# Editing a minibinder against a PadR-domain protein

The target is the transcription regulator PadR N-terminal domain-containing protein from Bacteroidota.

Target sequence: MKNLGNLEETVLLLVMIMDEPYGYAIADEYMAQTGQQISISAIHTVLMRLEKKGLIETKMDGATESRGGRRKKVCIATPSGKAIIQSLKENRMKLWSQVQGL

Starting binder: SQAEDDAEFGLMLDEIFWRVMDNPDSRQEVLDRRYEELLAKAKSAKQRRELDQSYREIQQLIREMRAEAQ

Backbone model:
Amino acid sequence: MKNLGNLEETVLLLVMIMDEPYGYAIADEYMAQTGQQISISAIHTVLMRLEKKGLIETKMDGATESRGGRRKKVCIATPSGKAIIQSLKENRMKLWSQVQGL
Amino acid sequence: SQAEDDAEFGLMLDEIFWRVMDNPDSRQEVLDRRYEELLAKAKSAKQRRELDQSYREIQQLIREMRAEAQ
Repeated sequence: MKNLGNLEETVLLLVMIMDEPYGYAIADEYMAQTGQQISISAIHTVLMRLEKKGLIETKMDGATESRGGRRKKVCIATPSGKAIIQSLKENRMKLWSQVQGL
Repeated sequence: SQAEDDAEFGLMLDEIFWRVMDNPDSRQEVLDRRYEELLAKAKSAKQRRELDQSYREIQQLIREMRAEAQ
């Protein structure tokens, strides 16, 4: 199983949560969900690493966007990406169940 | 509005990354060209900082990919 850093896991989850996950929007959502600052370039670096690992794919959105007229590269979790998230969830739930005093 | 300007600049930053990755034989040249284009379009210190950080991070990535290919 491929190892996933905390940021990679969070970004992959955001890709699975969001309706239209593209770089800038993922950065905004990350900051909204976590309260932590992140750069657009840091998000892109993570997305590229996830794609290299086969955990996401990208698809270009159409050219007929209303404002700005720019295409968006939208991210989609692959079956491998979904499987790793499920495995990490199971492993974390197992550890959390052993934590006392919360 | 400022929020619309930042979102549009964000899409331009997204595009630098894609174009660099989509042009493996000319990554540094594409990065440098897009950097100069966006530097001319940046309207705030925040946008310039985001652009500069993107440049540094993408350039580091290009160097890492060259090292892996050798």

All structures and binding effects described here come from prediction, not from laboratory measurement.

Mutant 1. The edit is D to Y at position 14, in helix 1 of the starting binder, the first parent. D14 rests against target G23, Y24 and H44, hydrogen-bonding to H44 and the Y24 backbone. The calculation strongly disfavors the mutant. No reliable binding pose emerges, probably because tyrosine is too large to reproduce those bonds.

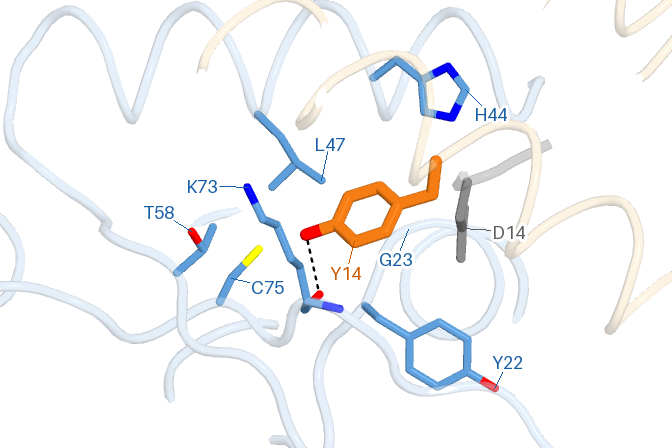
D to Y at position 14, old side chain gray and new orange, with target Y22, G23, H44, L47, T58, K73 and C75 in blue. Here and below, any dashes link polar atoms that lie close in one sampled model; the text goes by what most predictions agree on, which may be fewer bonds.

Mutant 2. E to H at position 68, in helix 3, replaces a glutamate salt-bridged to target K52. The edit is predicted to be neutral, and the parent stays. H68 makes no lasting contact, so the bridge appears dispensable.

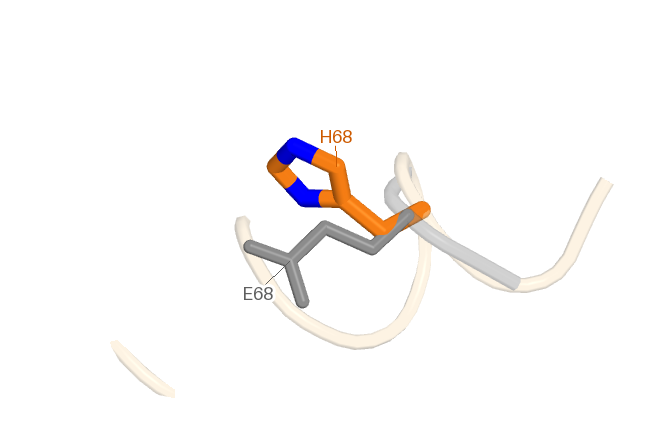
E to H at position 68, with the parent overlaid on the mutant's pose.

Mutant 3. The edits are D to E at position 22, in helix 1, and Q to F at position 28, in helix 2. D22 forms a salt bridge with target K73, while Q28 has no stable partner. This is a better predicted binder and becomes the parent. Neither new residue holds a target contact, and binder F17 loses its packing on target M48, so the contacts leave the gain unexplained.

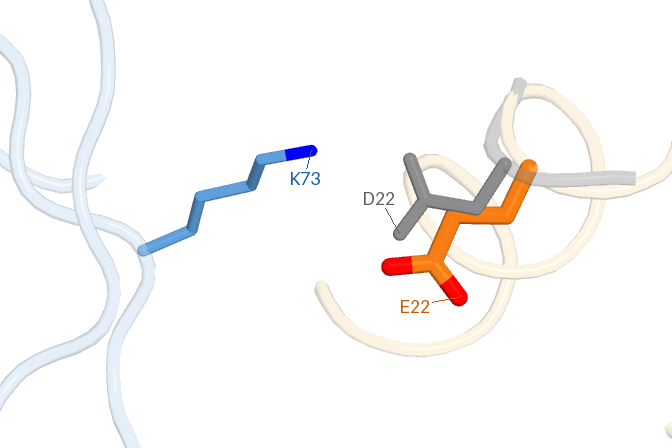
D to E at position 22, with target K73.

Mutant 4. D to I at position 14 comes with E to D at position 15. In the parent, D14 hydrogen-bonds to target Y24 and H44, and E15 pairs with target R70. The combination is predicted to be highly deleterious. The binder cannot be placed with confidence. Isoleucine's side chain cannot hydrogen-bond and aspartate has less reach than glutamate, so either edit could be responsible.

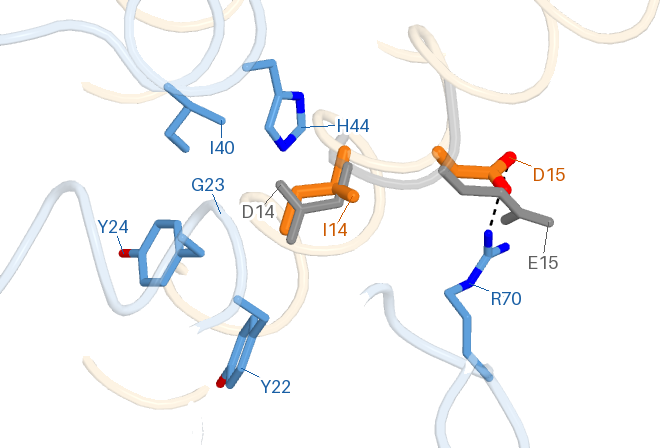
D to I at position 14 and E to D at position 15, with target Y22, G23, Y24, I40, H44 and R70.

Mutant 5. E to Y at position 15 alone removes the carboxylate paired with target R70. The result is a much poorer predicted binder. Its pose is uncertain, which suggests that the lost charge or the added ring matters beside this arginine.

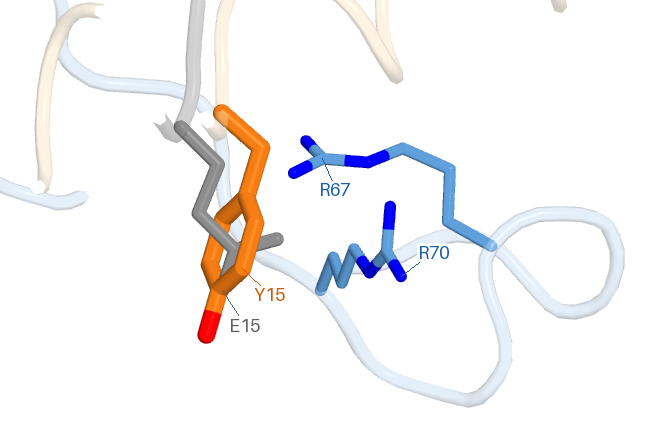
E to Y at position 15, with target R67 and R70.

Mutant 6. Helix 1 receives E to D at position 8 and D to Q at position 14. E8 grazes target R70, and D14 bonds to target Y24 and H44. The pair is heavily disfavored by the calculation. Every replacement of D14 so far lacks a dependable pose, pointing to a need for a short carboxylate, although D8 may contribute here.

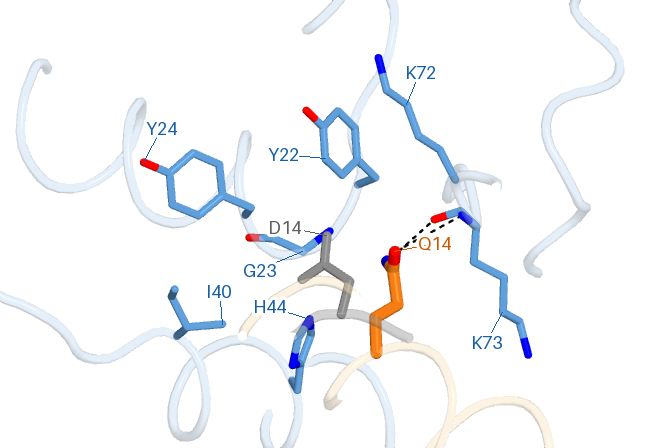
D to Q at position 14, with target residues including G23, Y24 and H44.

Mutant 7. L to A at position 61 trims a helix 3 side chain lying against target M48. The edit is predicted to be deleterious. A61 only brushes target T45, and binder M65 now meets M48, apparently without making up for leucine's hydrophobic surface.

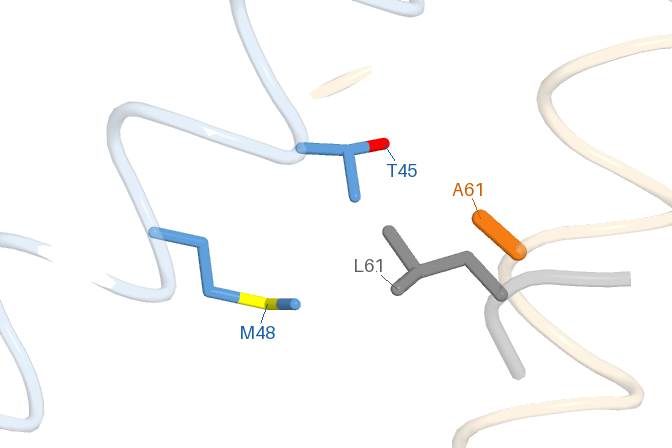
L to A at position 61, with target T45 and M48.

Mutant 8. A to K at position 7, in helix 1, accompanies S to N at position 54, in helix 3. A7 lightly touches target Y24, and S54 hydrogen-bonds to target S41. The calculation has no clear preference, so the parent stands. K7 skims target Y22 and Y24, and N54 skims I40 and S41. The serine's hydrogen bond seems expendable in this combination.

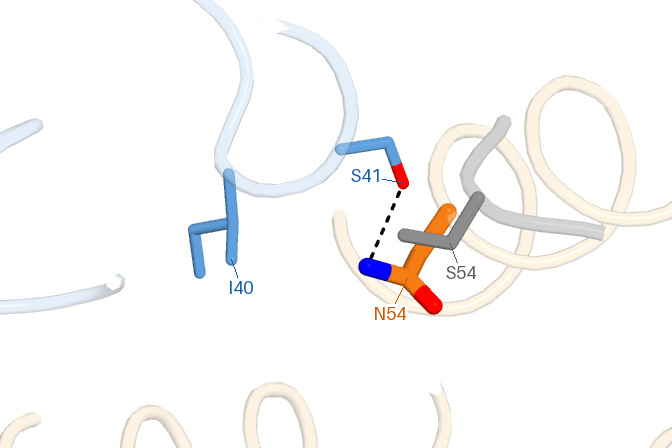
S to N at position 54, with target I40 and S41.

Mutant 9. A to F at position 7 enlarges the residue that just reaches target Y24. This mutant is a poorer predicted binder. With no trustworthy pose the cause is unclear, but a rigid ring may fit less easily than the flexible lysine of mutant 8.

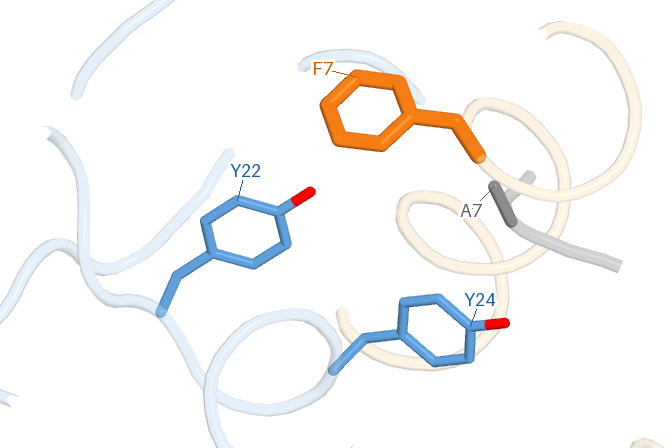
A to F at position 7, with target Y22 and Y24.

Mutant 10. The edits, both in helix 1, are L to F at position 13 and W to Y at position 18. L13 grazes target I40, while W18 lies against target M60 and K73. The calculation disfavors the pair. F13 packs against I40, and Y18 keeps tryptophan's partners while adding target H44 and a hydrogen bond to the K73 backbone. These added contacts do not explain the loss.

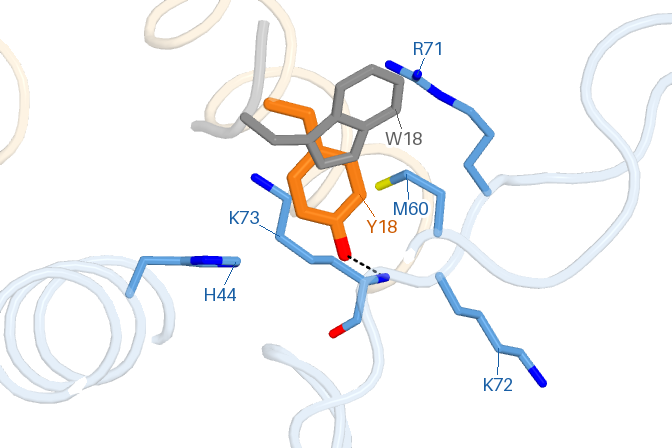
W to Y at position 18, with target H44, M60, R71, K72 and K73.

Mutant 11. I to M at position 16 alters a helix 1 residue with no persistent target contact. The edit is predicted to be highly beneficial and is carried forward. M16 also stays off the target, so direct contacts cannot account for the gain. Unbranched methionine may suit the helix or the binder's own packing better.

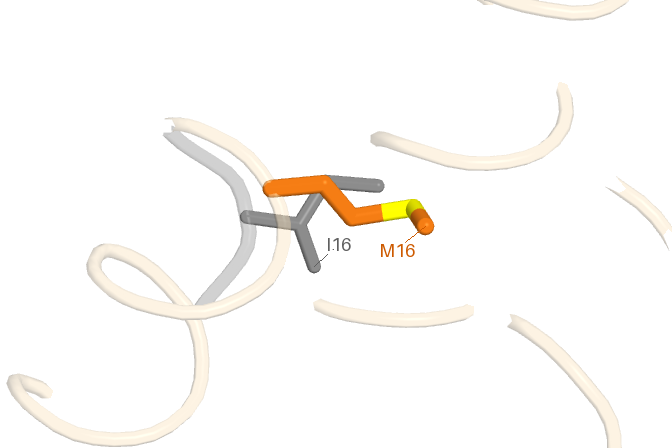
I to M at position 16, with no target residue near enough to draw.

Mutant 12. W to Y at position 18 now comes alone, in a parent where W18 leans on target K73. The predicted effect is neutral, and the edit is not kept. Y18 contacts target H44 and K73, so either aromatic seems adequate. This casts suspicion on F13 in mutant 10, though the parents differ.

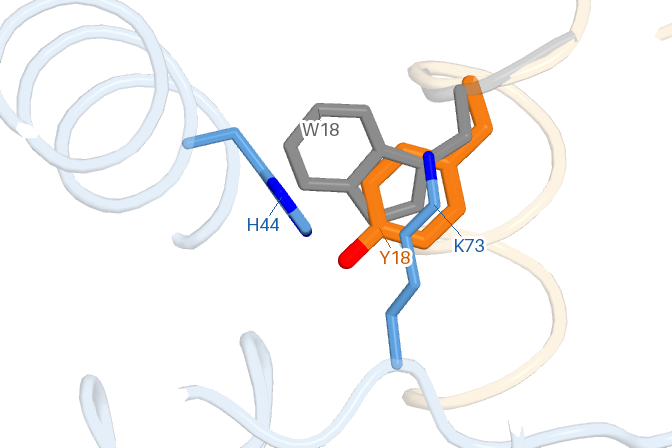
W to Y at position 18, with target H44 and K73.

Mutant 13. Helix 1 takes D to M at position 6 and F to L at position 17. D6 brushes target Y24, and F17 sits against target H44. A far poorer predicted binder results. M6 grazes target Y24 and I40, while L17 contacts H44 and M48. Losing aromatic packing against the histidine is a plausible cause, but neither edit is isolated.

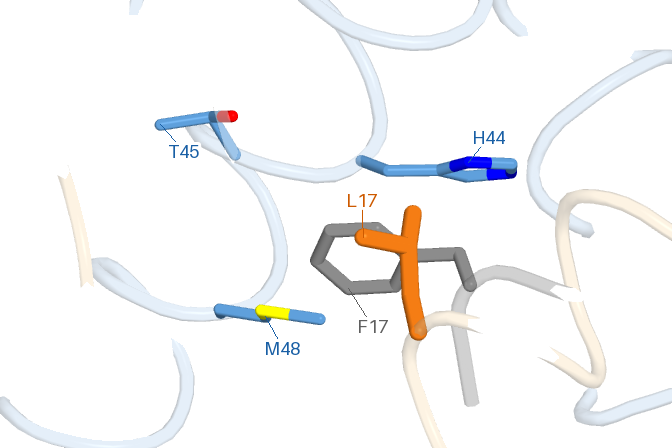
F to L at position 17, with target H44, T45 and M48.

Mutant 14. D to S at position 5 removes a helix 1 charge that has no regular target partner. The edit is predicted to be neutral and is left behind. S5 is equally unengaged, consistent with a position outside the interface.

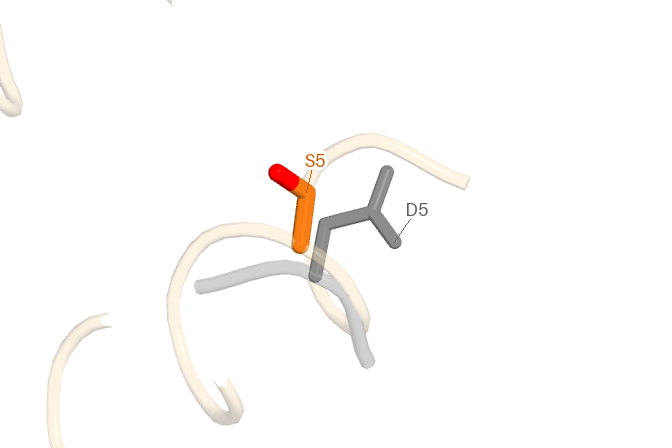
D to S at position 5, with no target residue near enough to draw.

Mutant 15. E to P at position 15 is combined with E to D at position 57. E15 has no firm contact in this parent, whereas E57, in helix 3, hydrogen-bonds to target S39 and S41. The calculation strongly disfavors the mutant. Its placement is unreliable. Proline may disrupt helix 1, and aspartate may fall short of the serines.

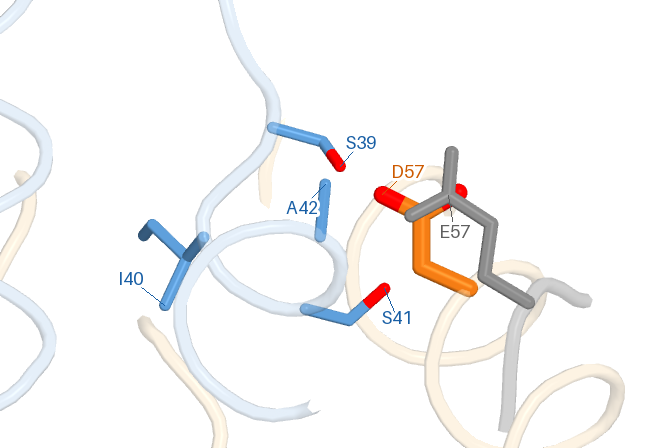
E to D at position 57, overlaid on the parent's pose, with target S39, I40, S41 and A42.

Mutant 16. The edits are E to R at position 22 and S to Q at position 54, whose parent residues lightly touch target K73 and S41, respectively. Together they are predicted to be severely deleterious. Q54 packs against S41 and hydrogen-bonds to target H44, but R22 puts positive charge beside K73, and binder D14 shifts its backbone partner from target Y24 to G23. Repulsion or that shift could underlie the loss.

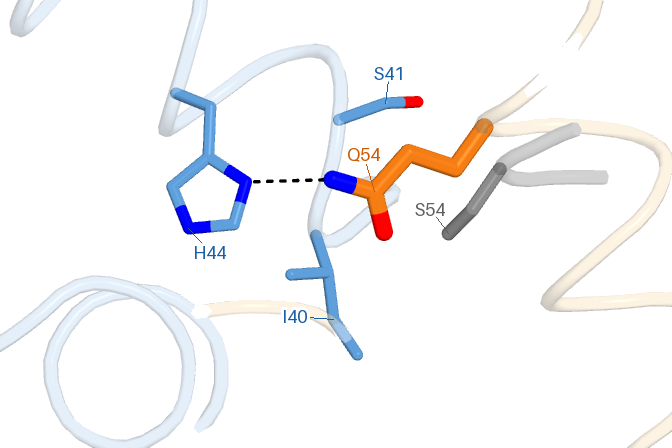
S to Q at position 54, with target I40, S41 and H44.

Mutant 17. A to E at position 7 joins S to L at position 54, replacing marginal contacts with target Y24 and S41, respectively. This is a much poorer predicted binder. E7 skims target Y22 and Y24, L54 presses on S41, and binder Q53 leaves target S39. As with glutamine, extra bulk at 54 may crowd the site, though neither edit is tested alone.

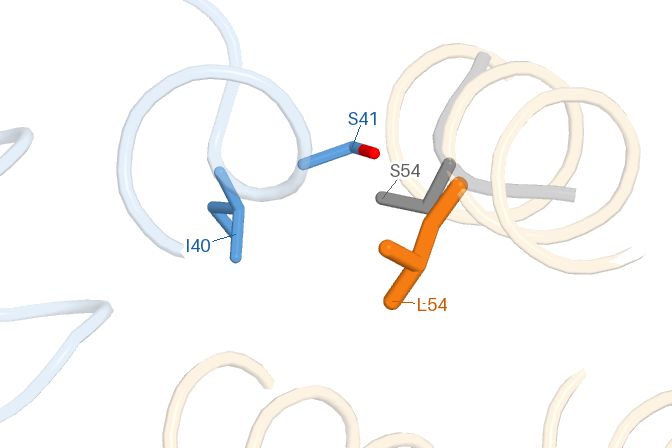
S to L at position 54, with target I40 and S41.

Mutant 18. L to I at position 13 reshapes a side chain in slight contact with target I40 and H44. The edit is strongly disfavored by the calculation. I13 packs more fully against I40, as F13 does in mutant 10, suggesting that leucine's shape matters more than closer contact.

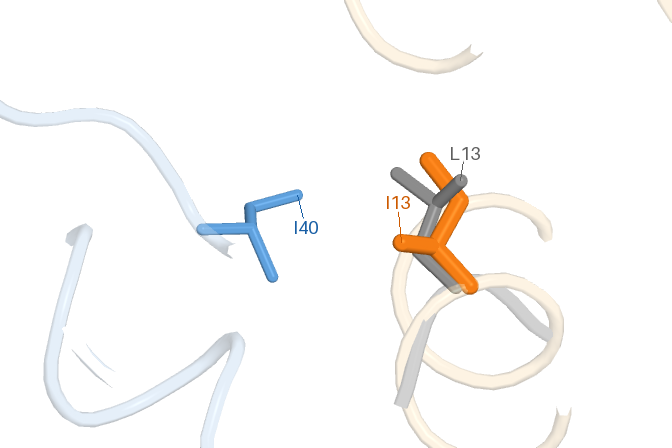
L to I at position 13, with target I40.

Mutant 19. R to E at position 19, in helix 1, comes with I to D at position 58, in helix 3. R19 has no lasting target contact, and I58 grazes target S41. The calculation favors the pair, and both edits are kept. D58 hydrogen-bonds to S41 while E19 stays off the target, and binder E15, F17 and W18 gain packing on target R70, M48 and L47, respectively. The new bond or the added negative charge near a basic surface may help.

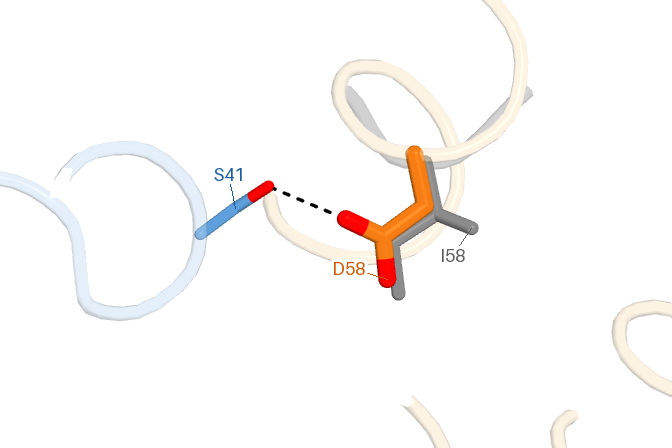
I to D at position 58, with target S41.

Mutant 19 is the best design overall and a far better predicted binder than the start, carrying the new residues M16, E19, E22, F28 and D58.

Final binder: SQAEDDAEFGLMLDEMFWEVMENPDSRFEVLDRRYEELLAKAKSAKQRRELDQSYREDQQLIREMRAEAQ

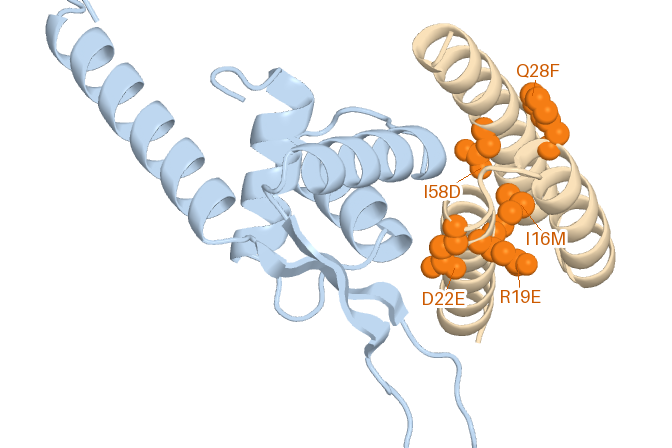
The final complex, target pale blue and binder pale orange, with side chains that differ from the start as orange spheres.

Against this target, the predictions favor aspartate at binder position 14, hydrogen-bonded to target H44 and the Y24 backbone. Around it they favor hydrophobic packing: leucine at 13 against target I40, phenylalanine at 17 against H44 and M48, tryptophan or tyrosine at 18 along K73, and leucine at 61 over T45 and M48. Binder L11, M12, M21 and M65 add packing but are untested.

The favored design also uses acids, with E15 and E22 facing target R70 and K73, and E57 and D58 bonding to target S39 and S41. Methionine at 16 is strongly preferred to isoleucine despite lying off the interface.

The predictions argue against replacing D14, and against isoleucine at 13, tyrosine at 15, phenylalanine at 7 and alanine at 61. Proline at 15, leucine at 17, arginine at 22, glutamine or leucine at 54 and aspartate at 57 also look unfavorable, though that evidence comes only from paired edits.